A minibinder against a marine sediment cadherin domain

A phenylalanine ends the target chain, and in the starting model its ring lay against two lysines and an arginine of the binder. The target was a cadherin domain-containing protein from a marine sediment metagenome, and its partner an 86-residue minibinder. All structures and binding outcomes here came from computation, with nothing measured.

Target: MQDVIYKDPEAKLNYPVDFTDILDDADSTLTGEAAVATKTDGTSDASVIDTLSKSGLVLTVPLKGGADGEDYVIIIKATGNSSGLIGVVSLEMRVRVEEIGNF

Starting binder: GITVTFDTPSDVTVTLLGAKEIEEDGYTFVKARIEIEKDGDVFVRNLMYGRPSSEKSFTFKHSPVFEDSDLSDDEVTINFITVTLN

Predicted complex (target, then binder):
Amino acid sequence: MQDVIYKDPEAKLNYPVDFTDILDDADSTLTGEAAVATKTDGTSDASVIDTLSKSGLVLTVPLKGGADGEDYVIIIKATGNSSGLIGVVSLEMRVRVEEIGNF
Amino acid sequence: GITVTFDTPSDVTVTLLGAKEIEEDGYTFVKARIEIEKDGDVFVRNLMYGRPSSEKSFTFKHSPVFEDSDLSDDEVTINFITVTLN
Repeated sequence: MQDVIYKDPEAKLNYPVDFTDILDDADSTLTGEAAVATKTDGTSDASVIDTLSKSGLVLTVPLKGGADGEDYVIIIKATGNSSGLIGVVSLEMRVRVEEIGNF
Repeated sequence: GITVTFDTPSDVTVTLLGAKEIEEDGYTFVKARIEIEKDGDVFVRNLMYGRPSSEKSFTFKHSPVFEDSDLSDDEVTINFITVTLN
């Protein structure tokens, strides 16, 4: 699953990742959760990710800021509490100033 | 077709003004135009989400927060927007 979103620099977006189908049936919570934002030129930018939150097997990744014209790949990881399996999900975030009249 | 549904706080109203598919660079996007009303303030936003065109249908769920110069002083959070392309 490879989601792509467009986001205005001033917008914030809470991106939920449900790890249920990625992890083991025995898992009930997540450990070791992390999210890393990388620009297409390979440089990191932690400023576009706010504090992660979780509930059960769902990890919520708050996305913010970003520079107009930049594309970010957000790699999101979490570990199942019983199995120790590591789930990995990616999201492409394209940051662009929104033109309200352009639909 | 495209289905867009909203789960909103009690003080926020969201109306779907339009939705369409856009194909670009091997991706299929849904672009949605929404009107948001809170405390008498009304504004419009475009939202755009997609996946590789090889995925014939998809569902995308997220919680946007709007924070721009058109708001009085408050962020507006929509609990969830769910976009389905089928």

The binder's fourth strand made backbone hydrogen bonds with target Val4 and Tyr6, and its fifth with target Lys12 and Asn14. Each design was made by changing the best binder so far, called the reference.

The first design, p.Tyr49Met + p.Phe60Ile, replaced a fourth-strand ring lying on target Ile5 and a fifth-strand ring touching target Asp3, Ile5 and Tyr15. With these changes, the binder was predicted to bind far more strongly, and it became the reference. Both new residues still met Ile5, joined by binder His62, although position 60 left Tyr15 and binder Glu67 lost its salt bridge to target Lys12. Slimmer side chains may have fitted better around Ile5, but neither change was tested alone.

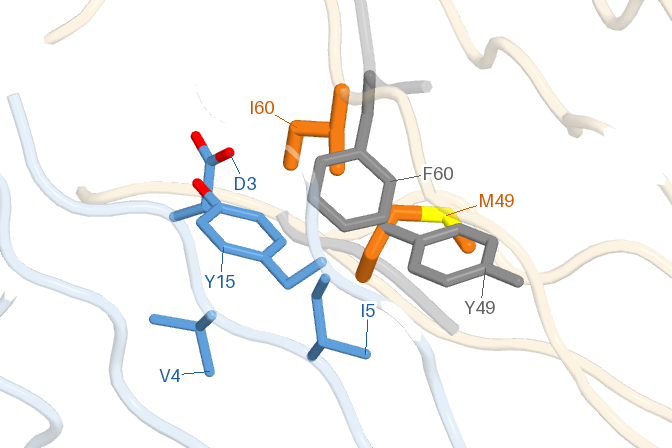
p.Tyr49Met + p.Phe60Ile near target Asp3, Ile5 and Tyr15, with old side chains gray, new ones orange and target residues blue. The close-ups each come from a single predicted structure, whose polar contacts are dashed; a bond that most other predictions lack is treated as absent in the text.

In p.Gly18Tyr + p.Met49Gln, the old second-strand glycine grazed target Phe103, while the methionine covered target Ile5. Set against the reference, its predicted binding was far inferior. No reliable complex emerged. A polar amide may have suited Ile5 poorly, or tyrosine may have crowded the glycine's space.

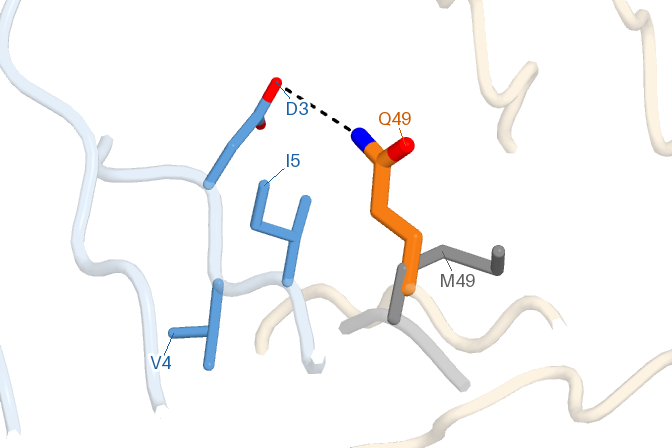
p.Met49Gln beside target Asp3, Val4 and Ile5.

Next, p.Arg51Ile replaced a fourth-strand arginine that lay along target Met1, Gln2 and Asp3, forming a salt bridge with the aspartate. Once isoleucine went in, the design became a far weaker binder in the model. Its placement was uncertain, but the loss suggested that Asp3 needed a long, positive partner.

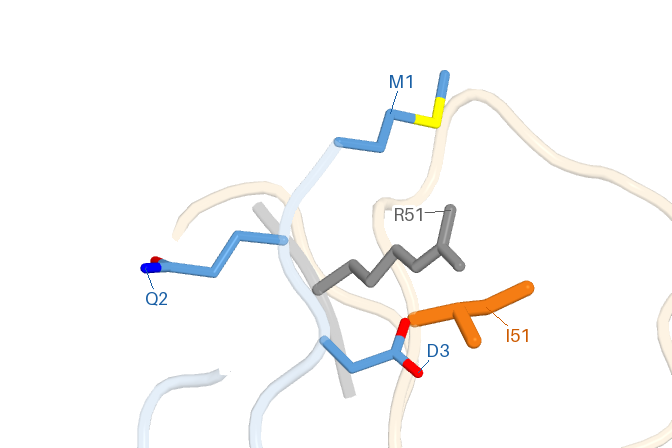
p.Arg51Ile beside target Met1, Gln2 and Asp3.

The pair p.Ala19Asn + p.Tyr27Glu altered a second-strand alanine at the fringe of target Phe103 and a third-strand tyrosine resting on target Val4. Predicted binding moved sharply downward. There was no dependable structure to inspect, though a carboxylate would plausibly make poor cover for valine.

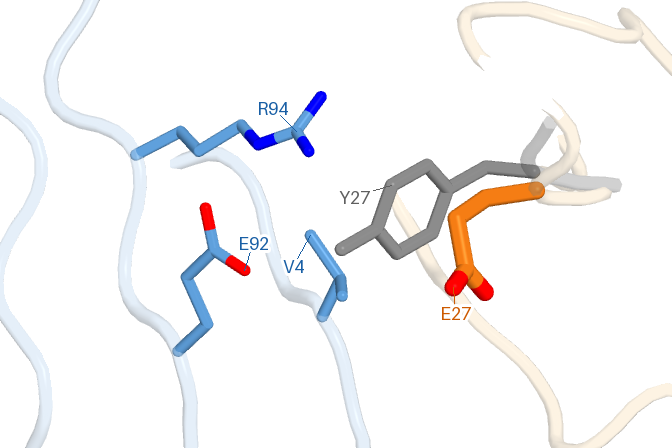
p.Tyr27Glu, overlaid on the earlier design's pose, near target Val4, Glu92 and Arg94.

Before p.Gly18Met + p.Arg45Leu, the glycine just reached target Phe103, and the fourth-strand arginine brushed target Glu98 and Ile100. Computed binding deteriorated greatly versus the reference. The chains found no convincing arrangement, and such faint original contacts did not explain why.

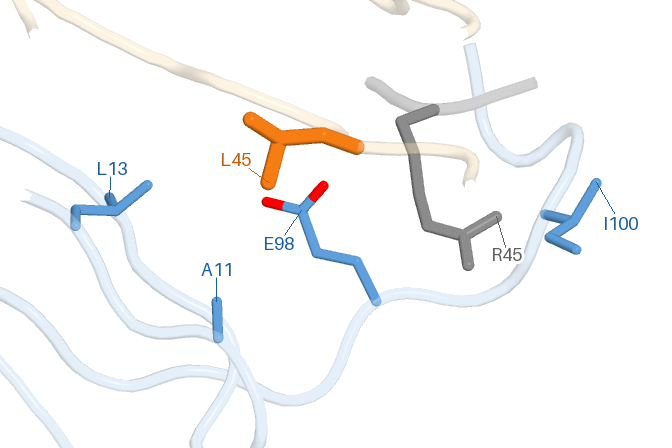
p.Arg45Leu near target Ala11, Leu13, Glu98 and Ile100.

The design p.Met48Ile + p.Ser63Tyr involved both pairing strands: the methionine lay on target Tyr6 and shared a backbone hydrogen bond with it, while the serine's backbone bonded to target Asn14. So changed, the binder was expected to bind far less strongly. It could not be placed reliably. Branching or bulk may have disturbed the strand pairing.

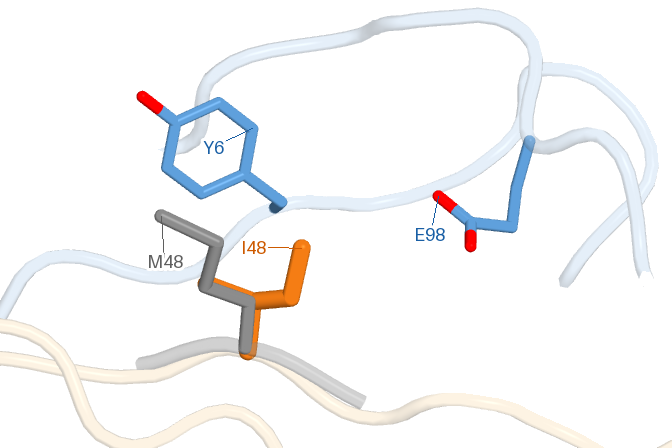
p.Met48Ile near target Tyr6 and Glu98.

On the sixth strand, p.Phe80Leu replaced a ring that leaned on target Pro16. Compared with the reference, its computed binding proved superior, and the change was carried forward. Leucine only skimmed Pro16, so added contact did not explain the gain; the smaller residue may have eased crowding.

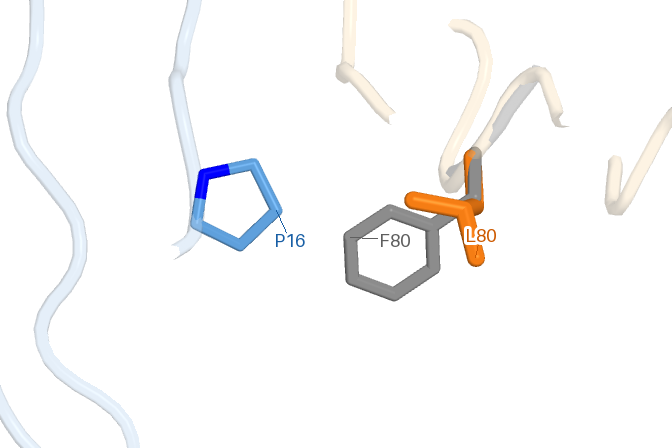
p.Phe80Leu beside target Pro16.

With p.Glu55Met + p.Glu75Arg, the binder exchanged a loop glutamate touching target Met1 and a sixth-strand glutamate salt-bridged to target Lys12. These changes made it a weaker binder in the prediction. Met55 grazed target Gln2, and Arg75 held no lasting contact. Reversing the charge opposite Lys12 was a likely cost, though it was not isolated.

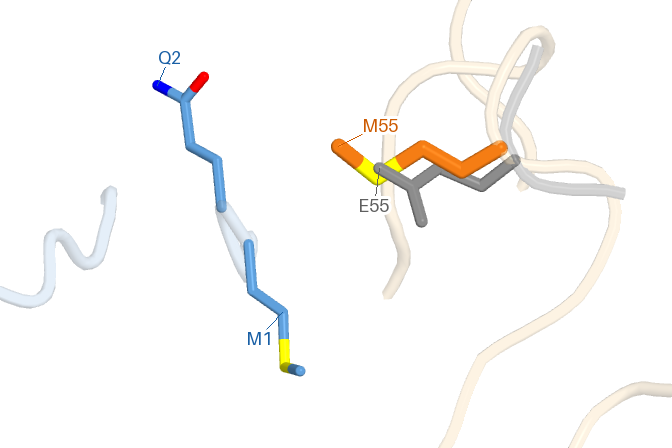
p.Glu55Met near target Met1 and Gln2.

In p.Arg33Val + p.Met48Ile, the old third-strand arginine bonded to the backbone of target Ile100 and flanked target Phe103, while the methionine covered target Tyr6. The direction of predicted binding was steeply downward. Ile48 kept Tyr6 and reached Phe103, as did binder Ile22, but Val33 had no stable partner. Binder Lys20 and Asn46 also lost hydrogen bonds to the target's tail, suggesting that new nonpolar contacts could not replace that polar network.

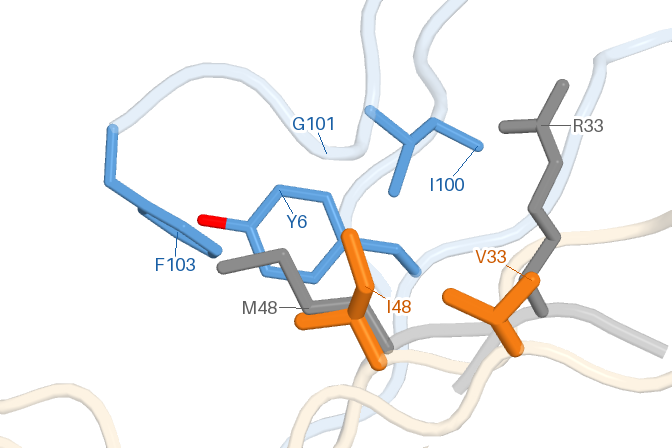
p.Arg33Val + p.Met48Ile near target Tyr6, Ile100 and Phe103.

Then p.Phe29Leu + p.Glu75Leu replaced a third-strand ring spanning target Val4 and Tyr6, along with the glutamate paired with target Lys12. Modelled binding worsened versus the reference. Leu29 reached only Tyr6, and Leu75 made no persistent contact. Binder Tyr27 gained a hydrogen bond to target Glu92, but binder Val44 and Asn46 lost contacts with the target's tail. Reduced cover on Val4 and the missing salt bridge could each have contributed.

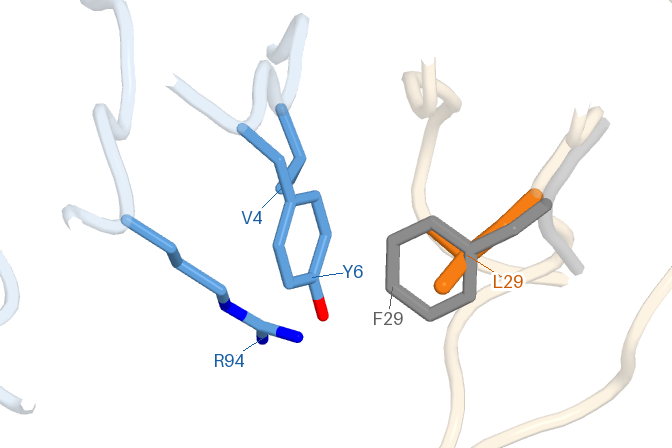
p.Phe29Leu near target Val4, Tyr6 and Arg94.

The change p.Ser63Thr added a methyl group where the fifth strand's backbone paired with target Asn14. Given this change, the binder was predicted to bind far less strongly. Threonine kept the hydrogen bond and pressed against Asn14, but binder Ile60 and His62 both came off target Ile5. The branch probably nudged the strand out of position.

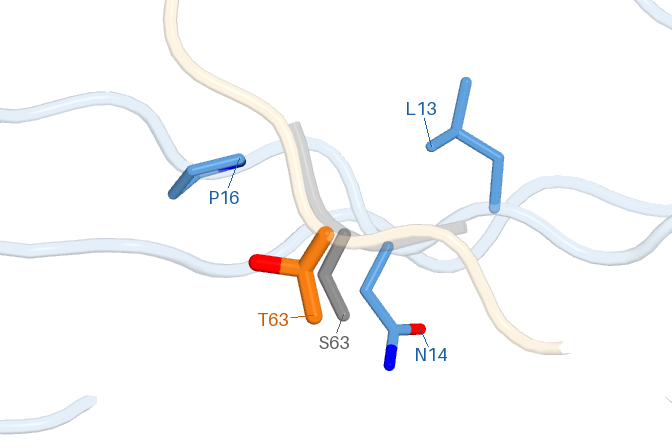
p.Ser63Thr beside target Leu13, Asn14 and Pro16.

The design p.Glu55Phe + p.Glu67Arg removed the loop glutamate on target Met1 and a fifth-strand glutamate that scarcely reached target Glu10. Against the reference, its predicted binding was superior, and both changes were kept. Phe55 only brushed target Gln2, whereas Arg67 formed a salt bridge with Glu10. Turning like charges into an attractive pair was a plausible reason, although the two changes were not separated.

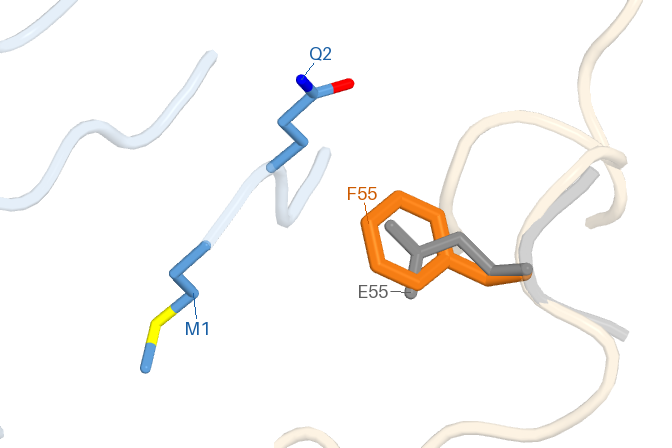
p.Glu55Phe near target Met1 and Gln2.

Next, p.Phe55His swapped the loop ring at the edge of target Gln2. Once histidine was introduced, the binder was neither tighter nor weaker in the model, and Phe55 stayed. His55 had no consistent target contact, while binder Arg67 settled against target Glu10. The choice of ring apparently mattered little at this peripheral spot.

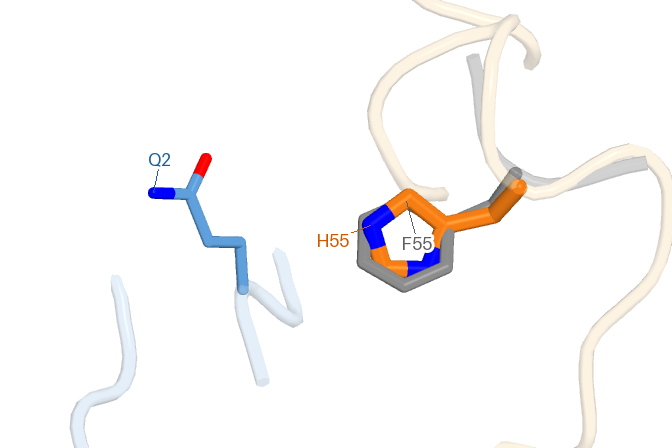
p.Phe55His near target Gln2.

Both parts of p.Ile60Phe + p.His62Ser fell on the fifth strand, where isoleucine touched target Asp3 and Ile5, and histidine touched target Ile5 and Leu13. Computed binding went downward. Phe60 regained target Tyr15, and binder Ser63 added a hydrogen bond to target Asn14, but Ser62 kept only Leu13 and binder Met49 also left Ile5. Thinner cover on Ile5 seemed to outweigh the gains.

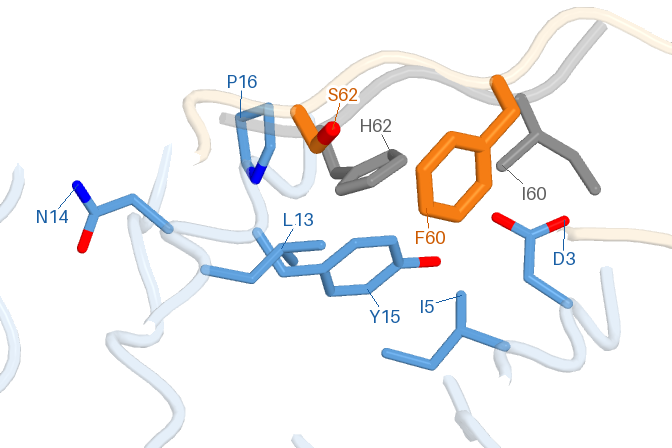
p.Ile60Phe + p.His62Ser near target Asp3, Ile5, Leu13 and Tyr15.

The pair p.Tyr27Asn + p.Arg51Phe replaced the tyrosine on target Val4 and the arginine that touched target Gln2 and salt-bridged target Asp3. Predicted binding fell far below that of the reference. No trustworthy complex was found. Losing either the valine's cover or the charge pair would fit earlier results at these positions.

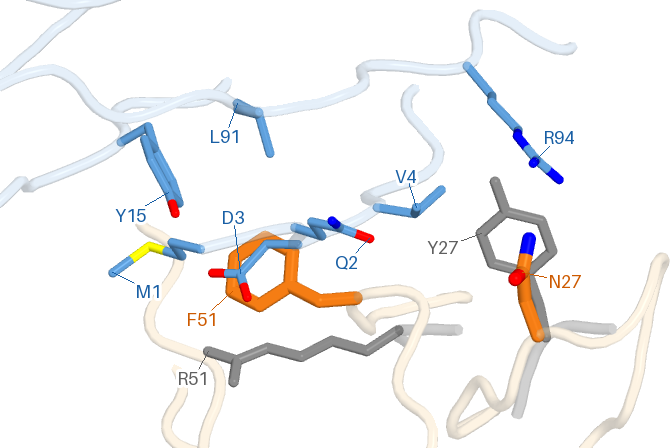
p.Tyr27Asn + p.Arg51Phe, overlaid on the earlier design's pose, near target Gln2, Asp3 and Val4.

The change p.Arg67Lys exchanged the arginine paired with target Glu10. With lysine there, the binder was expected to bind about as strongly, and Arg67 remained. Lys67 lay against Glu10 and preserved the salt bridge, suggesting that charge mattered more than shape.

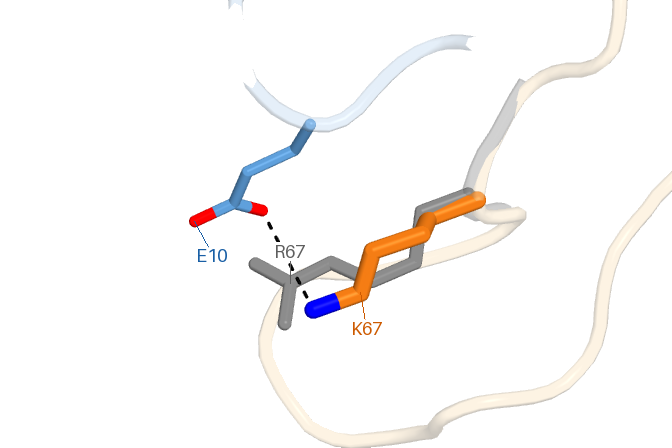
p.Arg67Lys beside target Glu10.

The best design overall carried p.Tyr49Met + p.Glu55Phe + p.Phe60Ile + p.Glu67Arg + p.Phe80Leu. It was predicted to bind far better than the start, with a confidently modelled interface.

Final binder: GITVTFDTPSDVTVTLLGAKEIEEDGYTFVKARIEIEKDGDVFVRNLMMGRPSSFKSFTIKHSPVFRDSDLSDDEVTINLITVTLN

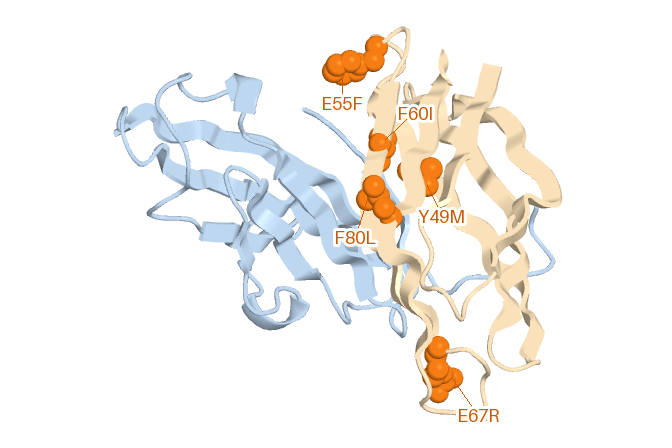
The final complex, with the target pale blue, the binder pale orange and side chains that differ from the start as orange spheres.

The predictions favored a binder that paired its fourth and fifth strands with the target backbone and enclosed target Ile5 with Met49, Ile60 and His62. They favored aromatic residues at binder positions 27 and 29 over target Val4, methionine at 48 over target Tyr6, a small serine at 63, and leucine over phenylalanine at 80. Binder Lys20, Lys31, Arg33 and Asn46 held the target's tail through hydrogen bonds, the three long side chains also cradling target Phe103.

The preferred charges were complementary: Arg51 for target Asp3, arginine or lysine at 67 for target Glu10, and Glu75 for target Lys12. Single changes argued most clearly against removing Arg51 or branching at 63. Paired changes, less conclusively, argued against uncovering target Val4 or Ile5, enlarging binder Gly18, or giving up binder Arg33 or Glu75.